Tuning a minibinder against an ABC-three component system protein

The starting design is a helical minibinder of 88 residues, modelled with its third and fourth helices against an ABC-three component systems C-terminal domain-containing protein from Enterobacteriaceae. All structures and binding outcomes here are computed, not measured.

The target sequence, which may be one domain of the protein: MVGVTQRSGNYSRNVQVVVDSNSVDIIKSPSIFMDLVGILVDSNVIDPRTNNDYEPYDIENKIDFNDVIKHRERIEGFYLYSSMIDKAYETLNESMPTAKETALKSINSRYLDCQGDLLLKHREAYKSCKDAQERNNLKIQLVREFADWIIDSVIEHIIKKCLNSLMAMNYTSEEIECHASFIVYHAFVECKILEKPI

The starting binder sequence: GARAAVREAAREAGLELTPTIFERLVEAYRILRETGDLSDEAVMAQFAIVARDVQSELTRRRIARALNHLKIALRARQVRIARGEPPD

The two are predicted to dock like this:
């Protein structure tokens, strides 16, 4: 019997997981991001205006510096909820003591992969750089030009990690996608993706 | 204890506890605690047992989410024991 994958009990995807002794490749990889999403989905939401300690100006400066367009309004709306992500990481760290650090390193690693891919696609300009400062300027130029693509790619990376987890079948795709976006916006504010303002 | 952990996990998952589901979740918690196997596969094996005659997809999802909360709580318990802290 050929295995059928079912995602998180999500009826909108119509994918079923069949777990049996005849399916060699049914083993999923556990995911810190899936555990984080699970905590976020089930969290009691406290009024974000009361518990948000982010400053709007700092967020706007980071958005402007990286020329973020597609995700601008979503990030601006997100900062009201950033404490929810911090709380979820605290809960996760009680269960897995380095989980926050590992999650943020994974996010940063995906960003560095995207950045490297951009430089590789522009190898002639990269090779023409005289020194490290010129290479850094090219990097910043490309990051600004492709900032929204980078954000999309990091969000998709997290979604893929969640969906490759057995526990994903217990959540809707909308729950996973929404919270993956929040996880990435939090990482952006924490300067783990895109470039820091001067 | 196990019963308190199950009540909290059910509350977090929005799961209404019948006596049957409650006792099955307590047993699942105790098995996972005793074996120490908190892999996703072990948790989903307990889900199959707990939800074996439940037809509602909403209720089945809530049972699975409650078990995920118990997994997280049990991992936190293991960390406390490793640190020499009270497990409960």
């Amino acid at each position: 019997m050929v295995g059928v994958t079912q995602r998180s009990g999500n009826y909108s995807r119509n994918v079923q997981v069949v777990v049996d002794s005849n399916s060699v490749d049914i083993i999923k990889s556990p995911s810190i991001f899936m555990d984080l999403v699970g905590i976020l989905v089930d969290s009691n939401v406290i009024d974000p205006r009361t518990n948000n300690d982010y400053e709007p100006y700092d967020i706007e400066n980071k958005i402007d510096f990286n020329d973020v367009i597609k995700h601008r309004e979503r990030i601006e709306g997100f900062y009201l909820y950033s404490s929810m992500i911090d709380k979820a990481y605290e809960t996760l760290n009680e269960s897995m003591p380095t989980a926050k650090e590992t999650a943020l390193k994974s996010i940063n690693s995906r960003y560095l992969d995207c950045q490297g891919d951009l430089l590789l696609k522009h190898r002639e300009a990269y090779k023409s750089c005289k020194d490290a400062q010129e290479r850094n300027n090219l990097k910043i130029q490309l990051v600004r030009e492709f900032a929204d693509w980078i954000i999309d790619s990091v969000i998709e990376h997290i979604i893929k990690k969640c969906l490759n987890s057995l526990m994903a079948m217990n959540y809707t795709s909308e729950e996973i996608e929404c919270h993956a976006s929040f996880i990435v916006y939090h990482a952006f504010v924490e300067c783990k993706i895109l470039e820091k303002p001067i | 204890g196990a019963r308190a952990a199950v009540r909290e996990a059910a509350r977090e998952a929005g799961l209404e506890l019948t006596p049957t589901i409650f006792e099955r979740l307590v047993e699942a918690y105790r098995i996972l605690r005793e074996t120490g196997d908190l892999s996703d596969e072990a948790v989903m094996a307990q889900f199959a047992i707990v939800a074996r005659d439940v037809q509602s997809e909403l209720t089945r999802r809530r049972i699975a989410r409650a078990l995920n909360h118990l997994k997280i709580a049990l991992r936190a318990r293991q960390v406390r024991i490793a640190r020499g802290e009270p497990p409960d």

On binder helix 3, Asp40 and Met44 rest against target Leu166 and Met167. Helix 4 runs from target Asn170, past the target's acidic Asp42 and Asp35, to its Ser95 and Pro97. Each variant mutates the running best, which at first is this design.

Q: What happens with tyrosine in place of Arg61 and histidine in place of Ala64, both on helix 4?

A: The variant ranks far lower, and the start remains the running best. Both original residues lie against target Asn170, whereas the variant cannot be placed reliably. Two rings may crowd this spot, though neither can be blamed alone.

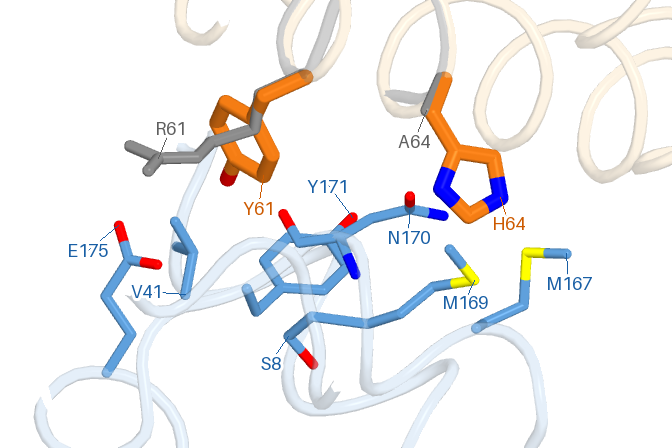
Tyrosine in place of Arg61 and histidine in place of Ala64, laid onto the earlier pose near target Asn170, with old side chains gray, new ones orange and target residues blue. Dashes in these pictures mark polar contacts in a single prediction; some don't hold up in repeat predictions, and the text doesn't count them.

Q: How does leucine in place of Glu12, on helix 1, fare?

A: Computed binding goes up, making this the running best. Either side chain only grazes target Asp42, but binder Arg65 now forms a salt bridge with that aspartate. Removing a negative charge beside an acidic target residue probably eases repulsion.

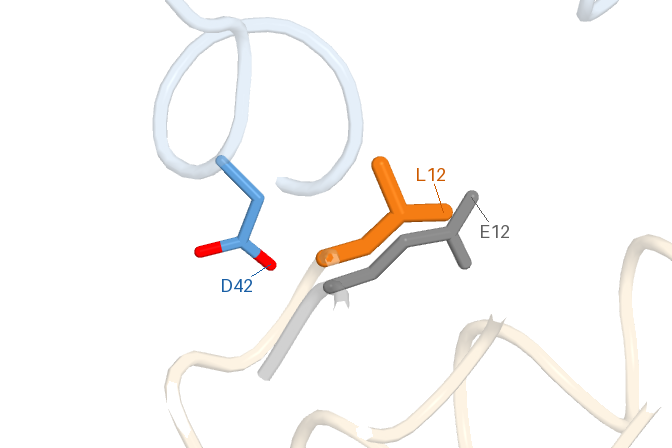
Leucine in place of Glu12, beside target Asp42.

Q: What about isoleucine in place of Arg75, on helix 4?

A: By the model, this variant is far less likely to bind, so arginine stays. Arg75 pairs with target Asp35 and leans on the target's Ser95 and Met96; with isoleucine, no dependable binding arrangement emerges. A branched, uncharged side chain presumably lacks the reach or charge this site favors.

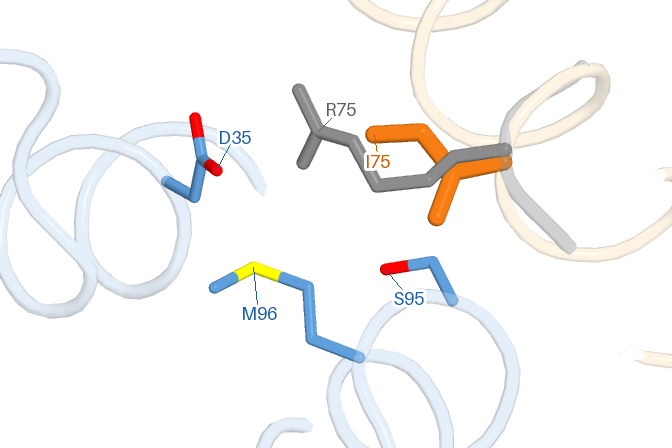
Isoleucine in place of Arg75, laid onto the earlier pose near target Asp35, Ser95 and Met96.

Q: What follows from isoleucine in place of Val26, on helix 2, and leucine in place of Met44, on helix 3?

A: The pair underperforms in silico and is dropped. Position 26 has no lasting contact with the target in either form, and leucine meets target Leu166 and Met167 as methionine does. The contacts do not explain the decline.

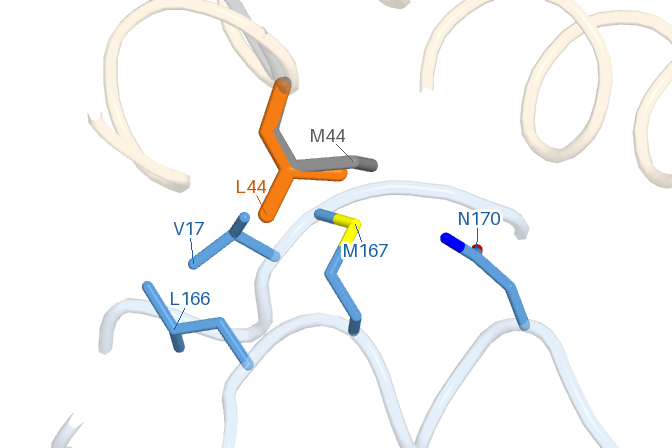
Leucine in place of Met44 near target Leu166 and Met167, with the old binder laid onto the new pose.

Q: How does the binder take isoleucine in place of Val43, on helix 3, with leucine in place of Arg83, on helix 4?

A: Computed binding falls sharply, and neither mutation is kept. Val43 only brushes target Met167, as Arg83 does target Pro97, yet the variant's placement becomes uncertain. Such light contacts leave the size of the loss unexplained.

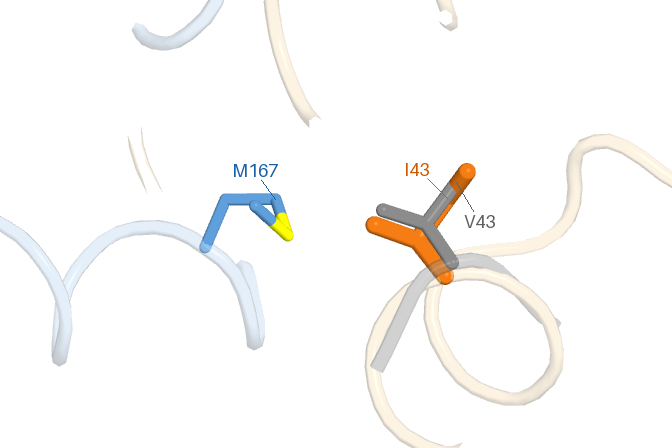
Isoleucine in place of Val43, beside target Met167.

Q: What comes of lysine in place of Arg11, on helix 1, and valine in place of Ala64, on helix 4?

A: This ranks far below the running best. Lys11 loses arginine's faint contact with target Asn44. Val64 still sits against target Asn170, but binder Arg65 loses its hydrogen bond to that residue's backbone, even as binder Arg61 gains a salt bridge with target Glu175. The bulkier valine may disturb a close fit, although its effect is not isolated.

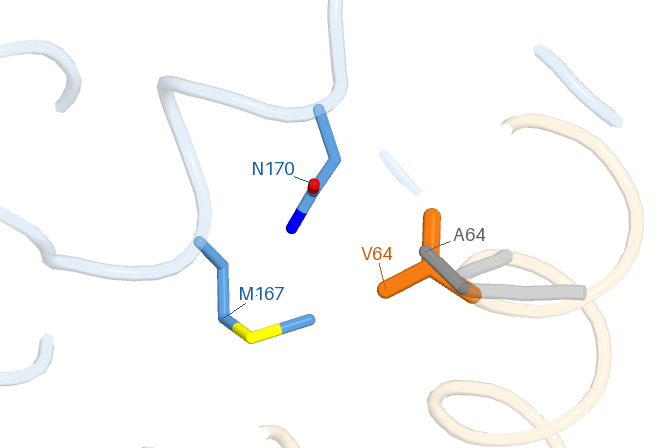
Valine in place of Ala64, near target Met167 and Asn170.

Q: And leucine in place of Arg65, on helix 4?

A: The variant underperforms heavily in silico and is set aside. Arg65 forms salt bridges with target Asp42 and Glu175, hydrogen-bonds to the backbone of target Asn170 and rests on target Tyr171. Leucine can supply none of those polar links, which likely explains why the model finds no convincing fit.

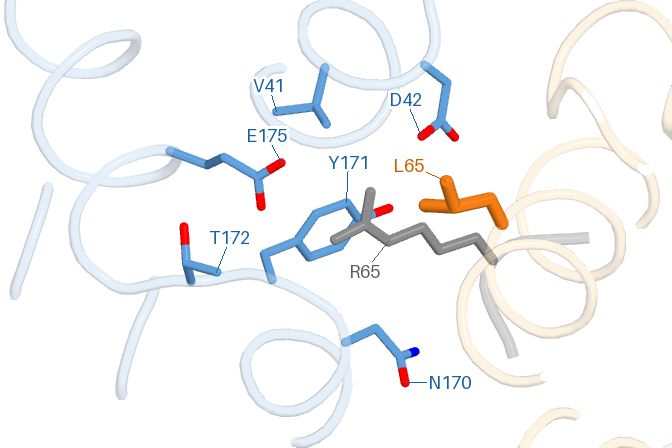
Leucine in place of Arg65, among target Asp42, Asn170, Tyr171 and Glu175.

Q: What is the effect of serine in place of Gly1, at the chain's start, and tyrosine in place of Val79, on helix 4?

A: Computed binding goes down, so the running best stands. Position 1 has no sustained target contact before or after, and tyrosine lies against target Pro97 as valine does. The larger ring gains no new partner, but the contacts reveal no clear cause.

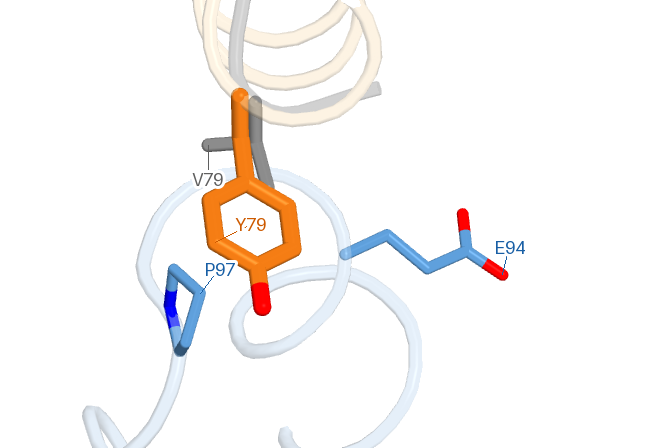
Tyrosine in place of Val79 near target Glu94 and Pro97, with the old binder laid onto the new pose.

Q: How does alanine in place of Met44, on helix 3, compare?

A: It ranks lower, and methionine is retained. Met44 covers target Leu166 and Met167, while alanine scarcely reaches the leucine. Binder Asp40 also loses its contact with target Met167. This hydrophobic patch seems to need more than a methyl group.

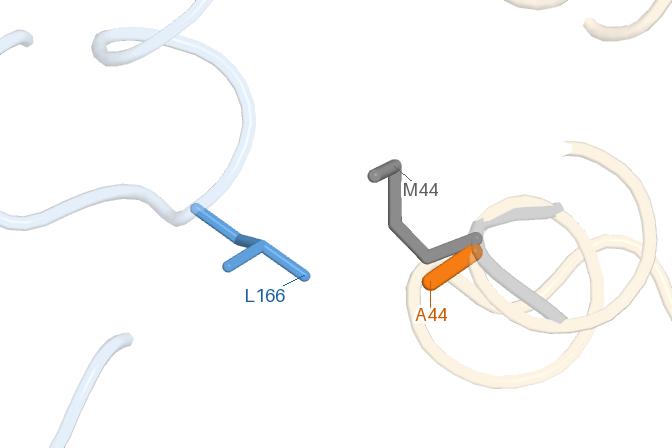
Alanine in place of Met44 near target Leu166, with the old binder laid onto the new pose.

Q: What happens with arginine in place of Phe47, on helix 3, and glycine in place of Asn68, on helix 4?

A: The model rates this variant more likely to bind, and both mutations carry forward. Phe47 has no regular target partner, whereas arginine just reaches target Met169 and Asn170. Asn68 presses on target Met167, which glycine only skims. Added polar reach or extra room for that methionine could be responsible.

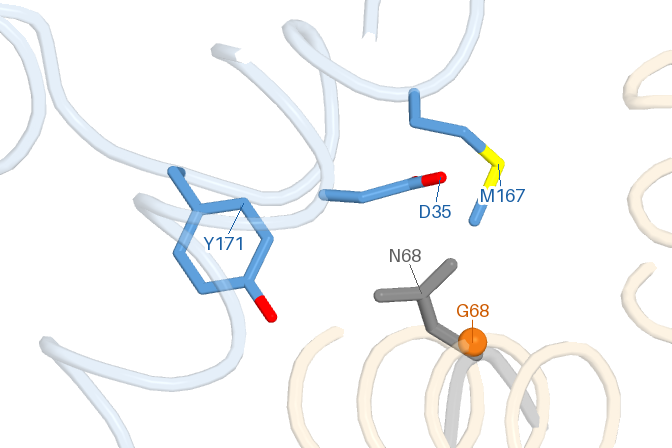
Glycine in place of Asn68, near target Asp35, Met167 and Tyr171.

Q: What about asparagine in place of Asp40, on helix 3, with valine in place of Ile72, on helix 4?

A: Computed binding drops steeply, and the pair is discarded. Asp40 lies against target Leu166 and Met167, and Ile72 against target Ile39; the variant has no trustworthy placement. Both mutations look conservative, but the lost charge, the shorter hydrophobic side chain or both may undermine the fit.

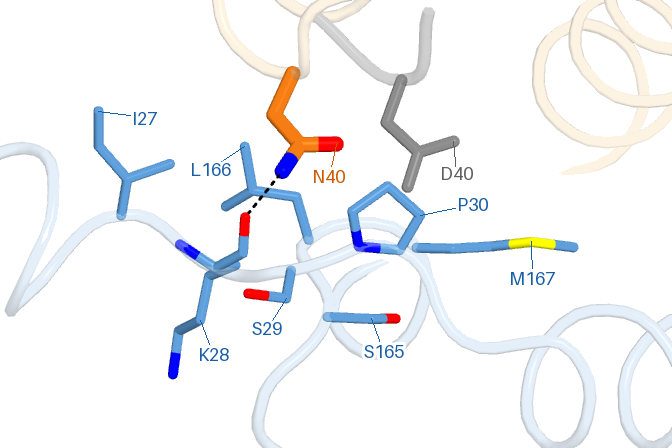
Asparagine in place of Asp40, near target Lys28, Ser165, Leu166 and Met167.

Q: How do arginine in place of Leu12, on helix 1, and threonine in place of Ser39, in a loop, fare?

A: Together they outperform the running best in silico and replace it. Arg12 keeps leucine's glancing contact with target Asp42 and also brushes target Ile39. Binder position 39 makes no steady contact either way. A positive charge near the aspartate plausibly helps, though threonine may contribute.

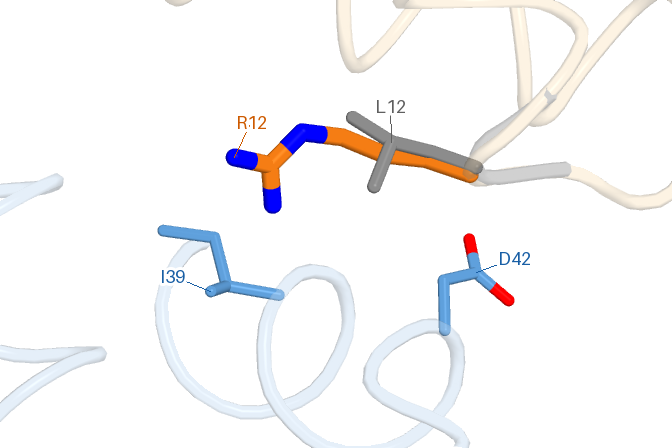
Arginine in place of Leu12, near target Ile39 and Asp42.

Q: What results from glycine in place of Ala64 and lysine in place of Arg75, both on helix 4?

A: The variant ranks higher and becomes the running best. Gly64 touches target Asn170 more lightly than alanine does, and Lys75 stays on target Ser95 without arginine's salt bridge to target Asp35. On helix 3, Asp40 and Arg47 gain hydrogen bonds to target Ser165 and Asn170 respectively, and Val43 settles onto target Met167. The smaller residues may let that helix sit closer, but neither earns the credit alone.

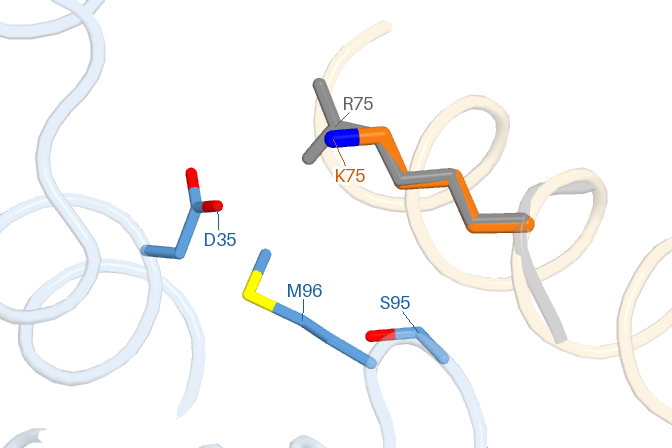
Lysine in place of Arg75, near target Asp35, Ser95 and Met96.

Q: What does methionine in place of Arg11, on helix 1, do?

A: Computed binding is essentially unchanged, and arginine stays. Its hydrogen bond to target Asn44 disappears, and methionine finds no lasting partner, suggesting that this bond contributes little.

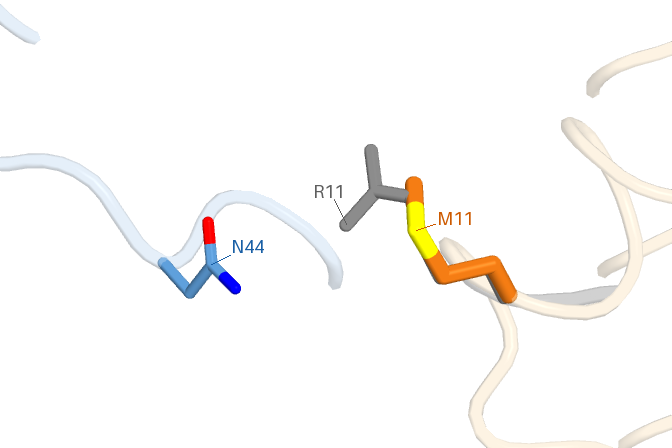
Methionine in place of Arg11, near target Asn44.

Q: And phenylalanine in place of Ile72, on helix 4?

A: It ranks about level and is not adopted. The ring keeps isoleucine's contact with target Ile39 and extends to target Asp35. The site appears to accept a larger hydrophobic group without rewarding it.

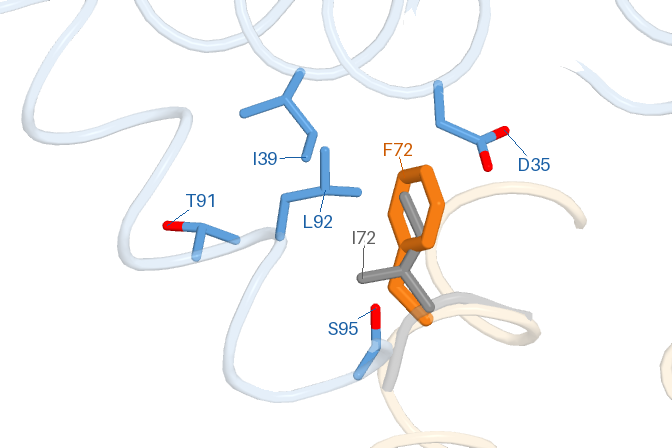
Phenylalanine in place of Ile72, near target Asp35 and Ile39.

Q: What follows from lysine in place of Arg12 and phenylalanine in place of Ala13, both on helix 1?

A: By the model, binding is about as likely as before, so the running best holds. The old residues merely graze target Asp42. Lys12 rests on it and hydrogen-bonds to the backbone of target Gly38, Ile39 and Ser43, while Phe13 meets target Val41. However, binder Arg65 and His69 lose their links to target Asp42, so gains and losses may cancel.

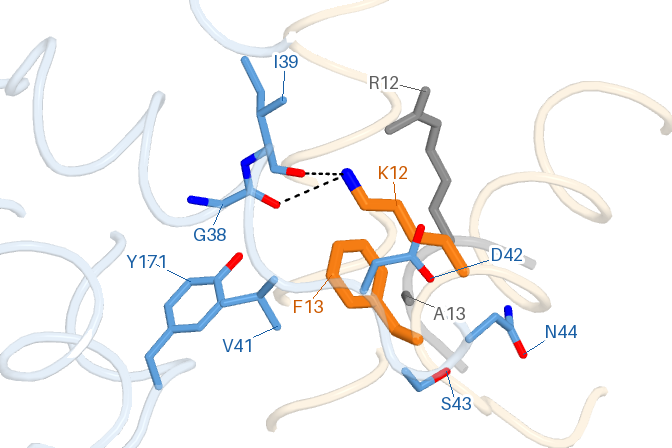
Lysine in place of Arg12 and phenylalanine in place of Ala13, near target Gly38, Ile39, Val41, Asp42 and Ser43.

Q: How do threonine in place of Glu41, on helix 3, and serine in place of Gly64, on helix 4, compare?

A: They underperform in silico and are left out. Thr41 retains little of glutamate's contact with target Leu166. Ser64 lies more fully against target Asn170, but binder Arg47 loses its hydrogen bond there, and binder Met44 trades that asparagine for target Leu166. Even a small side chain at position 64 may interfere, though threonine could share the blame.

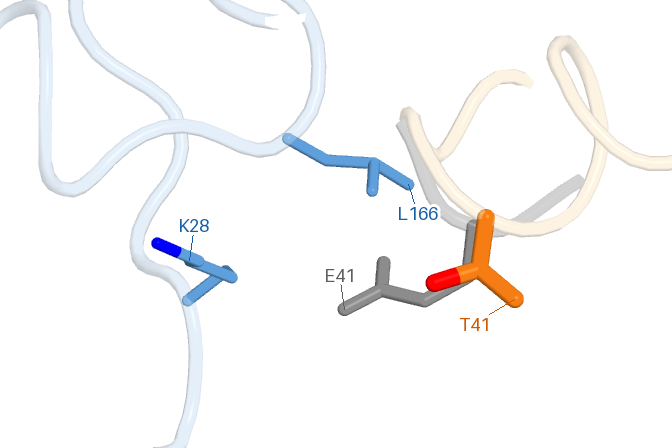
Threonine in place of Glu41, near target Lys28 and Leu166.

The overall best is the variant that introduces Gly64 and Lys75, and it ranks far above the start. It also carries Arg12, Thr39, Arg47 and Gly68.

Its sequence: GARAAVREAARRAGLELTPTIFERLVEAYRILRETGDLTDEAVMAQRAIVARDVQSELTRRRIGRALGHLKIALKARQVRIARGEPPD

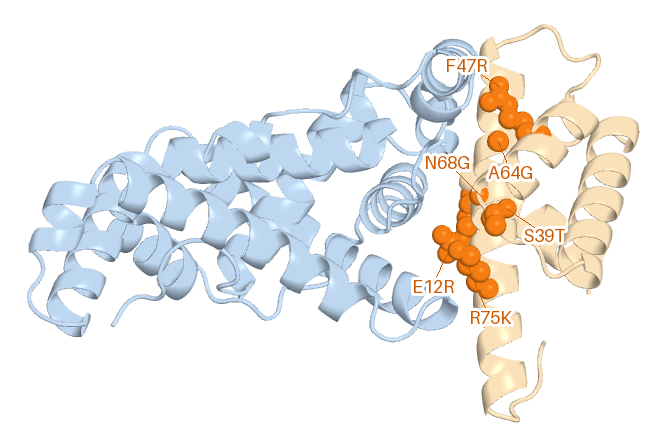
The whole final complex, with the target pale blue, the binder pale orange and side chains that differ from the start as orange spheres.

For this target, the predictions favor basic and polar side chains on helix 4 facing its acidic residues. Binder Arg65 has the clearest support, linking target Asp42, Glu175 and Asn170. Binder His69 and Lys71 engage target Asp42 and Asp35, though neither is varied. Position 75 does well with arginine or lysine and poorly with isoleucine, while position 72 accepts isoleucine or phenylalanine against target Ile39. On helix 1, position 12 is better neutral or positive than acidic.

Around target Leu166, Met167 and Asn170, the predictions favor methionine at binder position 44. On the evidence of paired mutations only, they also favor binder Asp40, Glu41, Val43, Arg47 and Arg61, glycine at positions 64 and 68, and Val79 against target Pro97. They argue against adding bulk at position 64, trimming Met44 to alanine, or exchanging the positive charge at 65 or 75 for a branched hydrocarbon.